The target is a PEP-CTERM sorting domain-containing protein from a Phycisphaerae bacterium.

Target sequence: MLLIAACLACVVASAARGQTIFFDGFSGPELHPRWTHANGPNGGDWTYDFANSMFNLRSVTPSVPFKIPWRGVDFHTTVDLPGDFTVTARVGWTAGGPARQIGIRLLGETFYFAELYMDEWLRGTPTYYWAVGPGAVANAPAPPGAMIDLTLQRAGTTVRALIGGVEVASASRAPERIRSLTMILLGDSRAMQPLHVDWIHVIPAPATTAWVVSAAVMILSQRRRCHAR

Starting minibinder: MKIEPKLFSKLGIQNGKEIIVLFFLKDGKPSAIVYLSDDEDAYVEVVQDGDKIAEEDKKELEEYLKENGISEKVVEQTVEHIEAVFKLL

The two are predicted to dock like this:
């Protein structure tokens, strides 16, 4: 039973890897050069590392007056998603500290197409925020805890946002070619508790396939660690 | 006067200029500052009126964006986004 399940998981993972646009597990010791970023006028206030094979970002600069309280570093990469896709980021944060944002945004030619992130400014507490259609903006409570999967997907004309594999929103959208992916990592410039991105995975396939692939990859990763002892 | 930051948004990029919006409450009233990434000292402040941006502020915002090379379509998307977020504040 276990051996057969492991063999099937390996086959599924291999097939999914052949379809992957990209995967970044943030193994370090440096950020993959595909990611670009620009600090605002208060740039240079952030540090990051790759402890535990995650991207860990924190602010080390005291906050400034309201006019420029935000000091973030968004990380951008070019993608080309003309059709169906699944984009998942596994993210985490701890309670306490200055206001922060962490998540993903997909950009068409000039304007965002869909976004899903945790935000601490809107409600003064961690809150999921998403936009998956024209003018569609909504939020829900986002308590800190274990790492969580934030997913944006398109299947045909349907765009969905999923949190921890659970659909929270969907919209019917005219097709639009996606040109950029943003890893949203924003915060108040005061010393804050770290933001964590475990991995980001982009595939040109429906959510069901992406879910199966993600689970298979995690199972195989755990088994490899056990055997590599 | 009390200013409460509420949401920071990056909406899009056109002509190398990123459209950035900071939402806040100004004495409890939904408001936003809109600026472009290439000049963080130039901005337009808009205030909610009903479910919309106040008309005078909306015209100022549209003109500011258009004068800076932002296409009419993206200007309309920016206004729509701001009005949607105002409903959450």
């Amino acid at each position: 039973m276990l051996l057969i399940a492991a063999c099937l998981a390996c086959v599924v993972a291999s097939a999914a890897r052949g379809q992957t646009i990209f995967f970044d597990g943030f193994s370090g010791p440096e950020l993959h050069p595909r990611w670009t970023h620009a600090n605002g006028p208060n740039g240079g206030d952030w540090t990051y590392d790759f402890a535990n094979s995650m991207f860990n970002l924190r602010s080390v600069t005291p906050s400034v007056p309201f006019k420029i309280p935000w000091r973030g570093v968004d990380f951008h990469t070019t993608v080309d998603l003309p059709g169906d896709f699944t984009v998942t980021a596994r993210v985490g944060w701890t309670a306490g500290g200055p206001a922060r944002q962490i998540g993903i945004r997909l950009l068409g030619e000039t304007f965002y197409f869909a976004e899903l992130y945790m935000d601490e400014w809107l409600r003064g507490t961690p809150t999921y925020y998403w936009a998956v259609g024209p003018g569609a903006v909504a939020n829900a409570p986002a308590p800190p805890g274990a790492m969580i999967d934030l997913t944006l997907q398109r299947a045909g004309t349907t765009v969905r946002a999923l949190i921890g594999g659970v659909e929270v929103a969907s919209a019917s959208r005219a097709p639009e070619r996606i040109r950029s992916l943003t890893m949203i990592l924003l915060g108040d410039s005061r010393a804050m508790q770290p933001l964590h991105v475990d991995w980001i995975h982009v595939i040109p396939a429906p959510a069901t396939t992406a879910w199966v692939v993600s689970a298979a990859v995690m199972i195989l990763s755990q088994r490899r660690r056990c055997h590599a002892r | 006067m009390k200013i409460e930051p509420k949401l920071f948004s990056k909406l899009g990029i056109q002509n190398g200029k990123e459209i950035i919006v900071l939402f806040f409450l100004k004495d409890g009233k939904p408001s936003a500052i809109v600026y472009l990434s290439d000049d963080e000292d130039a901005y337009v402040e808009v205030v909610q009126d009903g479910d919309k941006i106040a008309e005078e502020d909306k015209k100022e915002l549209e003109e500011y964006l258009k004068e800076n090379g932002i296409s009419e379509k993206v200007v309309e998307q920016t206004v729509e986004h701001i009005e949607a977020v105002f409903k959450l504040l």

All structures and outcomes here are computed rather than measured, with each effect judged by comparing predicted interfaces.

What happens to binding when the binder carries Glu18Asp? Glu18, on its second strand, just brushes the target's His76. Binding is predicted to deteriorate, so the starting design stays. Asp18 has no steady target contact, although the binder's Pro5 now meets the target's Pro69. Since the charge is unchanged, aspartate's shorter reach may be to blame.

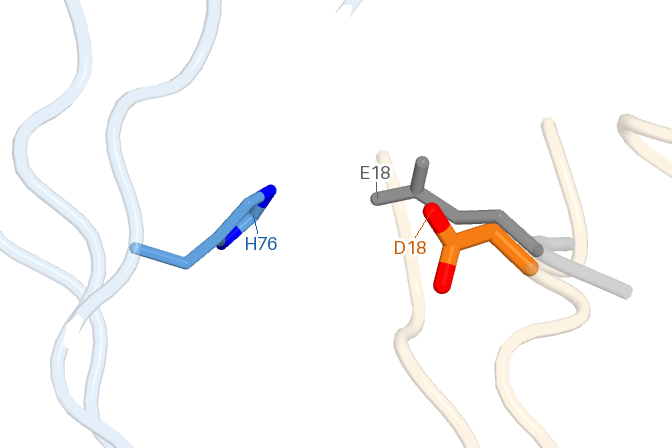
Glu18Asp beside the target's His76, with the old side chain in gray, the new one in orange and target residues in blue. Throughout, dashed lines are the polar contacts of just the one model drawn; the description keeps to bonds found in a majority of the models.

How does Tyr35Gln stack up against the best design so far? Tyr35 sits on the binder's third strand and grazes the target's Trp70. The prediction puts the variant behind. Gln35 makes no lasting contact with the target, suggesting that a flexible amide is a poor substitute for the aromatic ring.

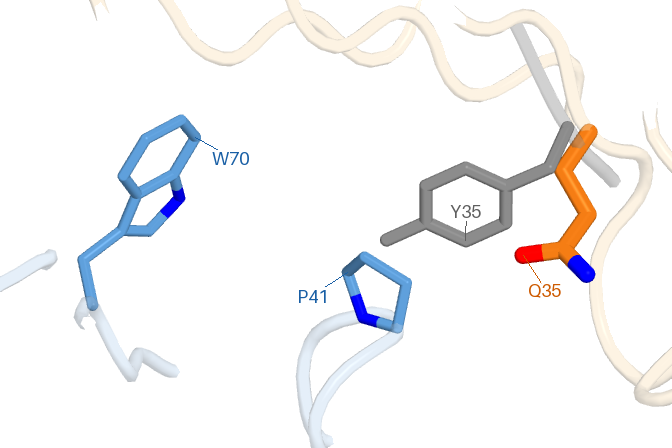
Tyr35Gln with the target's Pro41 and Trp70.

Suppose someone swaps in Tyr35Ala, trimming that same neighbor of the target's Trp70 to a methyl group. Is that an upgrade? No, it is a large predicted downgrade. Ala35 only skims the target's Ile68, and the backbone of the binder's Leu88 loses its hydrogen bond to the target's Arg123. Both substitutions suggest that tyrosine's bulk supports the binder's shape or seating more than its light contact implies.

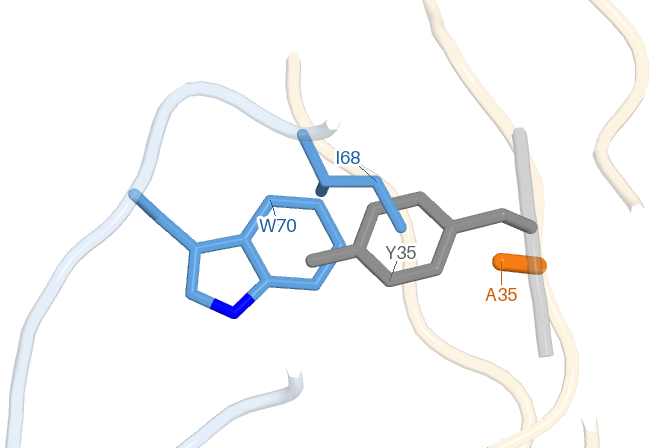
Tyr35Ala with the target's Ile68 and Trp70.

What does Gly12Glu do to binding? Gly12, on the binder's first strand, lies lightly against the target's Leu107, Thr110, Phe111 and Tyr112. Predicted binding deteriorates sharply. Glu12 rests against Leu107, but its binder neighbors Leu11 and Ile13 lose their backbone hydrogen bonds to the target's Tyr112 and Thr110, respectively. Glycine, having no side chain, probably lets the backbones come close enough to pair.

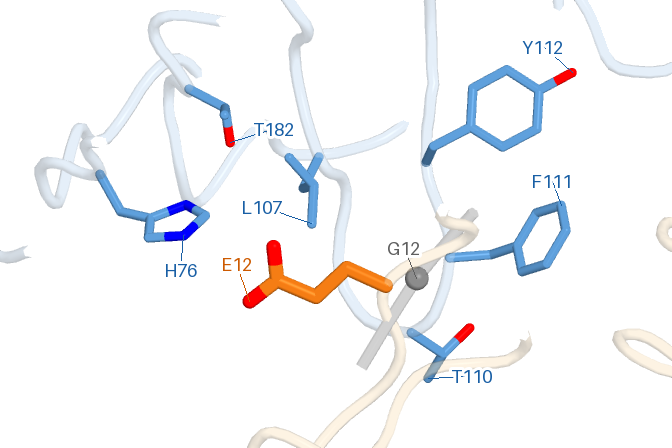
Gly12Glu among the target's Leu107, Thr110, Phe111 and Tyr112.

How does Tyr43Trp compare with the best design so far? Tyr43, in a binder loop, leans on the target's Lys67. The variant comes out behind in predicted binding. Trp43 hardly reaches Lys67, and the side chain of the binder's Lys6 loses its hydrogen bond to the backbone of the target's Leu122. The larger ring may be unable to lie along the lysine as tyrosine does.

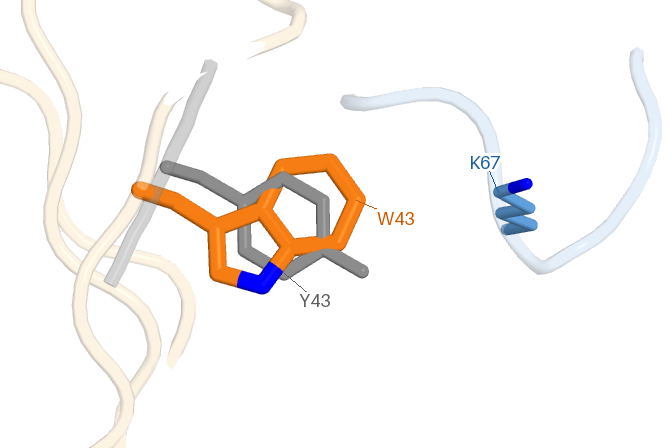
Tyr43Trp next to the target's Lys67.

Would Leu88Ser be an upgrade? Leu88, on the binder's second helix, nestles against the target's Tyr129, Val137 and Ala138, while its backbone hydrogen-bonds to Arg123. No, the computed result is a major downgrade. Ser88 keeps only a faint touch on Arg123, although the binder's Leu89 picks up the target's Leu122. A small polar side chain probably leaves this hydrophobic patch uncovered.

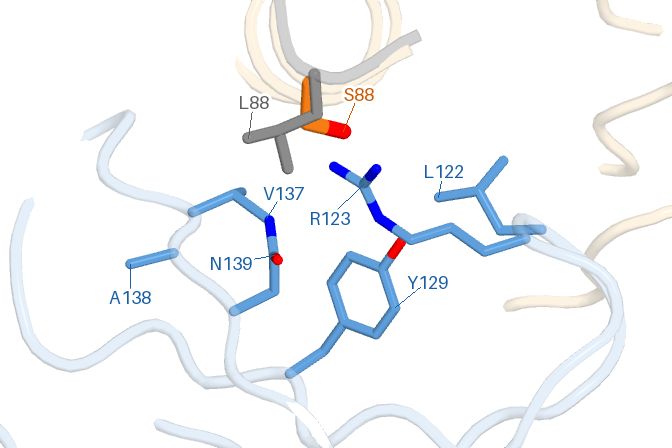
Leu88Ser with the target's Arg123, Tyr129, Val137 and Ala138.

What happens with Leu88Lys, which puts a long, positive side chain where leucine covers the target's Tyr129, Val137 and Ala138? Binding is expected to deteriorate greatly. The variant cannot be placed on the target with confidence, so there are no new contacts to interpret. One plausible cause is the cost of pulling a charge out of water and onto a largely nonpolar surface.

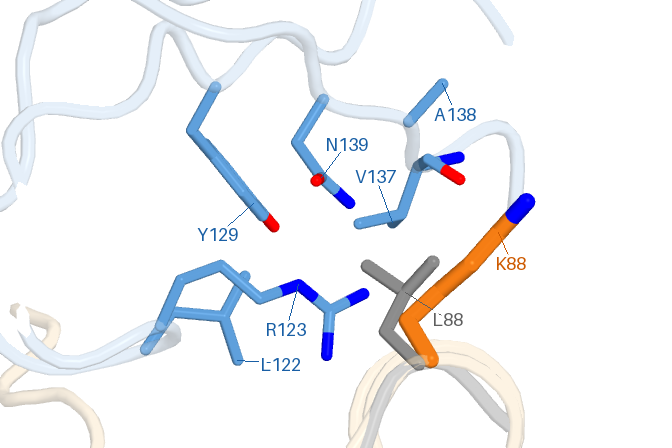
Leu88Lys laid onto the earlier design's pose, near the target's Arg123, Tyr129, Val137 and Ala138.

Where does His81Glu stand against the best design so far? His81, on the binder's second helix, touches the target's Tyr112 and hydrogen-bonds to it. The variant is predicted to fall far behind. Glu81 preserves both interactions, but it brings a negative charge close to the target's Glu115. Repulsion between the carboxylates is the likely problem, a reminder that keeping a hydrogen bond may count for little if the surrounding charges disagree.

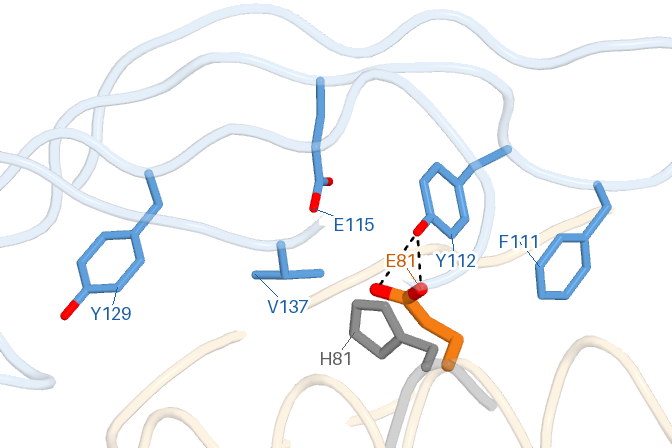
His81Glu with the target's Phe111, Tyr112 and Glu115.

Suppose the binder takes Leu88Asp, placing an acid where leucine meets the target's Tyr129, Val137 and Ala138. Is that an upgrade? No, modelled binding drops steeply. Asp88 finds a hydrogen bond to the target's Asn139 but gives up leucine's contacts. As with serine, a polar group seems unable to make up for the lost hydrophobic fit.

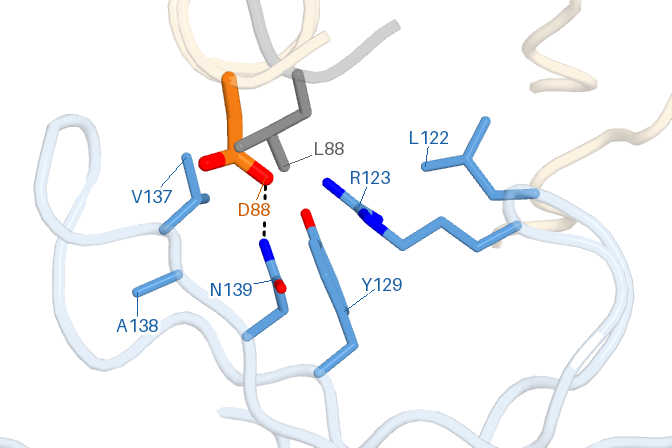
Leu88Asp with the target's Tyr129, Val137, Ala138 and Asn139.

What happens to binding when the binder carries Lys6Arg? Lys6, on the first strand, lies against the target's Leu122 and hydrogen-bonds to that residue's backbone through both its own backbone and its side chain. Predicted binding improves, and this becomes the best design so far. Arg6 retains the backbone pairing and the close contact, but not the side-chain hydrogen bond, which therefore looks dispensable. The contacts do not explain the gain.

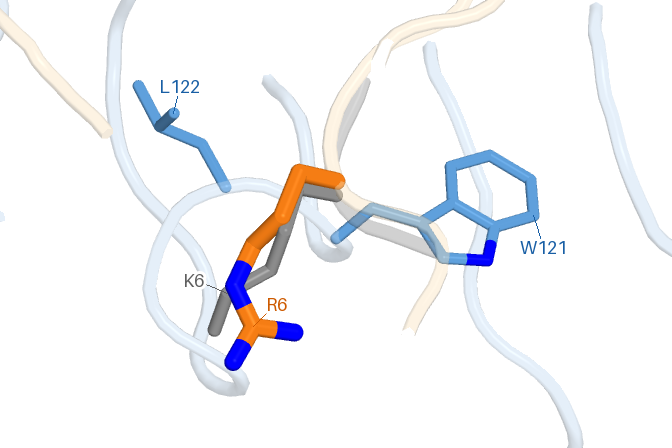
Lys6Arg beside the target's Trp121 and Leu122.

How does Lys10Glu stack up against the design that now carries Arg6? The binder's Lys10, also on the first strand, forms a salt bridge with the target's Asp74 and a backbone hydrogen bond to its Arg105. The prediction places the variant behind. Glu10 keeps the backbone bond but sets a negative charge near Asp74. Turning attraction into repulsion probably accounts for the loss.

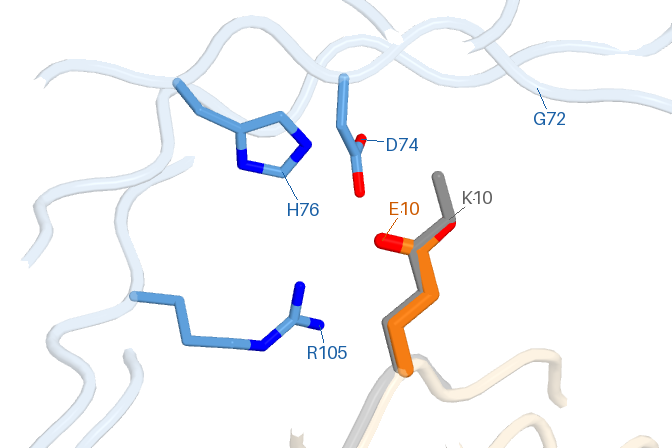
Lys10Glu with the target's Asp74 and Arg105.

Is Leu88Phe an upgrade, with an aromatic ring replacing the leucine that rests on the target's Tyr129, Val137 and Ala138? No, it is a large computed downgrade. Phe88 keeps those contacts and the backbone bond to the target's Arg123, and even adds the target's Leu122, so the contacts alone offer no explanation. Taken with the serine, lysine and aspartate rounds, this suggests that the site prefers leucine's size and shape as well as its hydrophobicity.

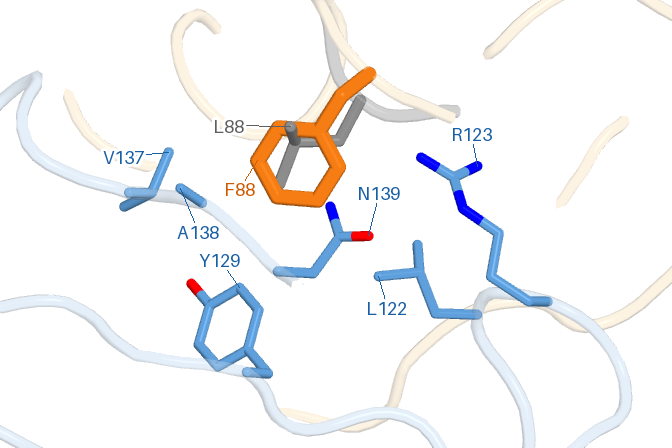
Leu88Phe among the target's Leu122, Arg123, Tyr129, Val137 and Ala138.

What becomes of binding with Val74Glu? Val74, on the binder's second helix, sits against the ring of the target's Phe111. Binding is predicted to weaken severely. No reliable arrangement of the complex emerges, leaving the glutamate's contacts unknown. A carboxylate is probably a poor partner for that nonpolar ring, and it could also unsettle the binder's own fold.

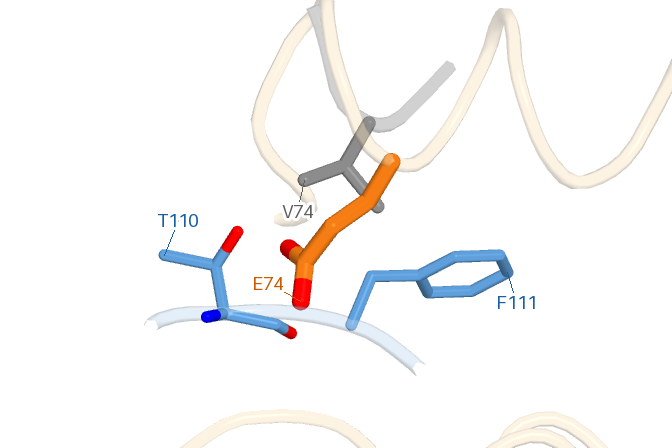
Val74Glu near the target's Thr110 and Phe111.

How does His81Arg measure up against the best design so far? It replaces the binder histidine that touches and hydrogen-bonds to the target's Tyr112. The variant comes out ahead in predicted binding, so Arg81 is carried forward alongside Arg6. Arg81 forms a salt bridge with the target's Glu115, hydrogen-bonds to the backbone of its Gly133 and Pro134, and lies against its Phe111, Pro134 and Val137. Since glutamate here does the opposite to predicted binding, matching the charge of Glu115 is a likely source of the gain.

The interface also shifts elsewhere. The binder's Leu7 reaches the target's Asp119, its Glu18 hydrogen-bonds to the target's Tyr112, and its Asp41 forms a salt bridge with the target's Lys67. Among the losses is the backbone bond from the binder's Lys10 to the target's Arg105.

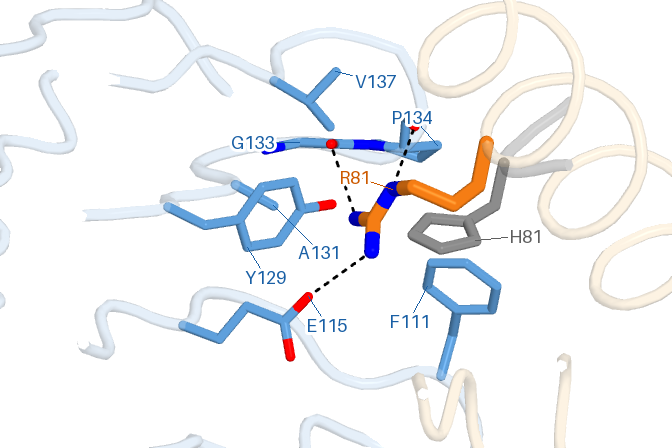
His81Arg with the target's Phe111, Glu115, Gly133, Pro134 and Val137.

Suppose someone adds Ala84Leu, enlarging a residue on the binder's second helix that sits against the target's Gly135. Would that be an upgrade? No, the prediction is a steep downgrade. Leu84 touches the target's Val137 as well as Gly135, but the binder's Leu7 loses the target's Asp119 and Tyr129, and its Ile13 loses the target's Leu107. The extra bulk may shift the helix and loosen the first strand's fit.

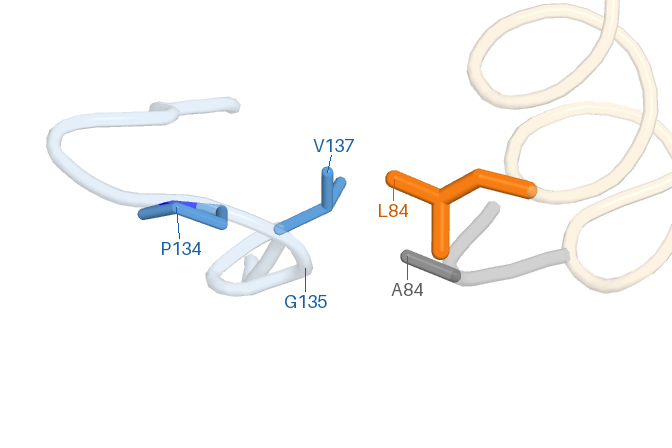
Ala84Leu with the target's Pro134, Gly135 and Val137.

What happens when the binder carries Gly12Leu? In the best design so far, Gly12 skims the target's Thr110, Phe111 and Tyr112. Modelled binding deteriorates badly. Leu12 presses on Thr110, but the binder's Ile13 loses its backbone hydrogen bond to that residue, and the binder's Gln14 loses touch with it too. Both a charged and a hydrophobic side chain disrupt backbone pairing here, which points to a lack of room.

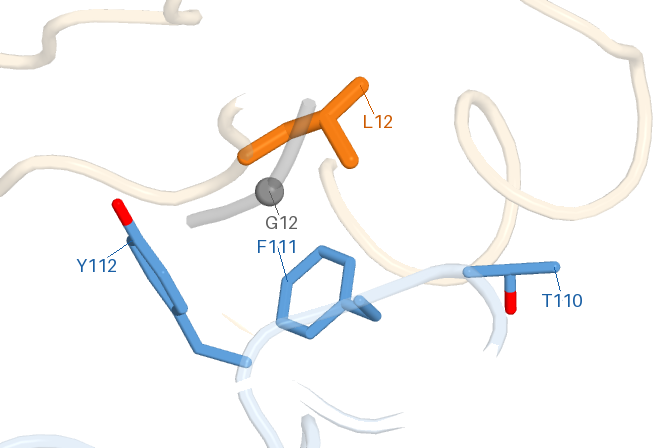
Gly12Leu beside the target's Thr110, Phe111 and Tyr112.

How does Leu7Tyr fare against the best design so far? Leu7, on the binder's first strand, tucks against the target's Asp119 and Tyr129. The variant lands far behind in predicted binding. Tyr7 keeps those partners, adds the target's Leu122 and Tyr117, and hydrogen-bonds to the latter. However, the binder's Leu22 comes away from the target's Trp70. The local contacts do not explain the drop, though fitting in the ring may displace other parts of the binder.

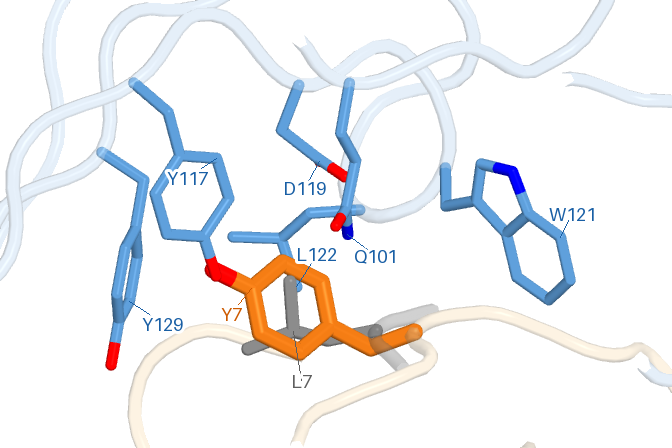
Leu7Tyr among the target's Tyr117, Asp119, Leu122 and Tyr129.

Would swapping in Arg81Met be an upgrade? The binder's Arg81 pairs with the target's Glu115 and hydrogen-bonds to the backbone of its Gly133 and Pro134. No, it is a predicted downgrade, and arginine stays. Met81 rests against the target's Tyr112 and Pro134 without those polar links, and the salt bridge from the binder's Asp41 to the target's Lys67 also disappears. A long side chain apparently cannot do arginine's job without its charged, hydrogen-bonding tip.

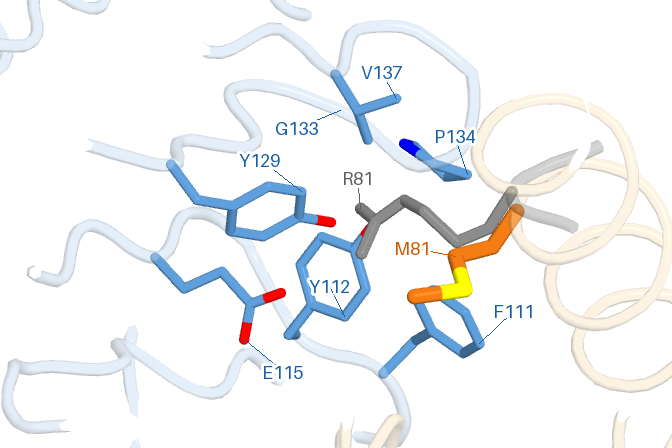
Arg81Met with the target's Tyr112, Glu115, Gly133 and Pro134.

The best design overall is Lys6Arg + His81Arg, which is predicted to bind far better than the starting design.

Final sequence: MKIEPRLFSKLGIQNGKEIIVLFFLKDGKPSAIVYLSDDEDAYVEVVQDGDKIAEEDKKELEEYLKENGISEKVVEQTVERIEAVFKLL

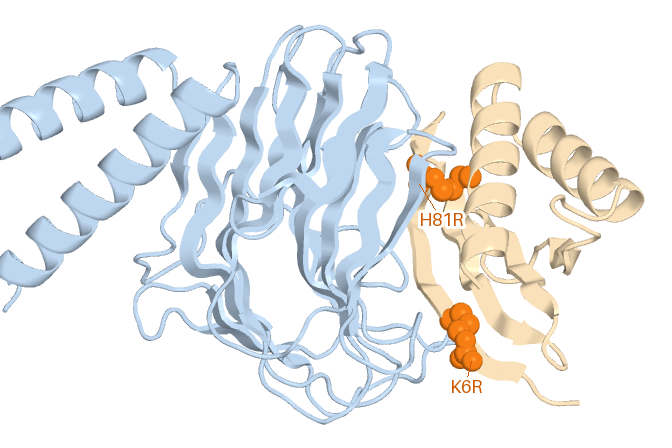
The whole final complex, with the target in pale blue, the binder in pale orange and the side chains of Lys6Arg + His81Arg as orange spheres.

So what does this target want from a binder? The predictions favor an interface carried mainly by the binder's first strand and second helix. Along the strand, Arg6, Leu11 and Ile13 pair backbone to backbone with the target's Leu122, Tyr112 and Thr110, respectively. Arginine is favored over lysine at binder position 6, leucine over tyrosine at 7, a positive charge at 10 to meet the target's Asp74, and glycine at 12. The binder's Phe8 lies against the target's Trp70, Trp121 and Leu186, although no round tests it.

On the helix, the predictions favor a nonpolar valine at 74, a small alanine at 84, and leucine at 88 to cover the target's Tyr129, Val137 and Ala138. Position 81 does best with arginine, which reaches both the target's Glu115 and the backbone of its loop at Gly133 and Pro134. Elsewhere in the binder, Glu18, Tyr35 and Tyr43 outdo the replacements tried, even though their target contacts are sparse.

The predictions disfavor acids facing the target's Asp74 or Glu115, polar or charged groups on its hydrophobic patches, and extra bulk at binder positions 7, 12, 84 and 88, even when the bigger side chain touches more of the target.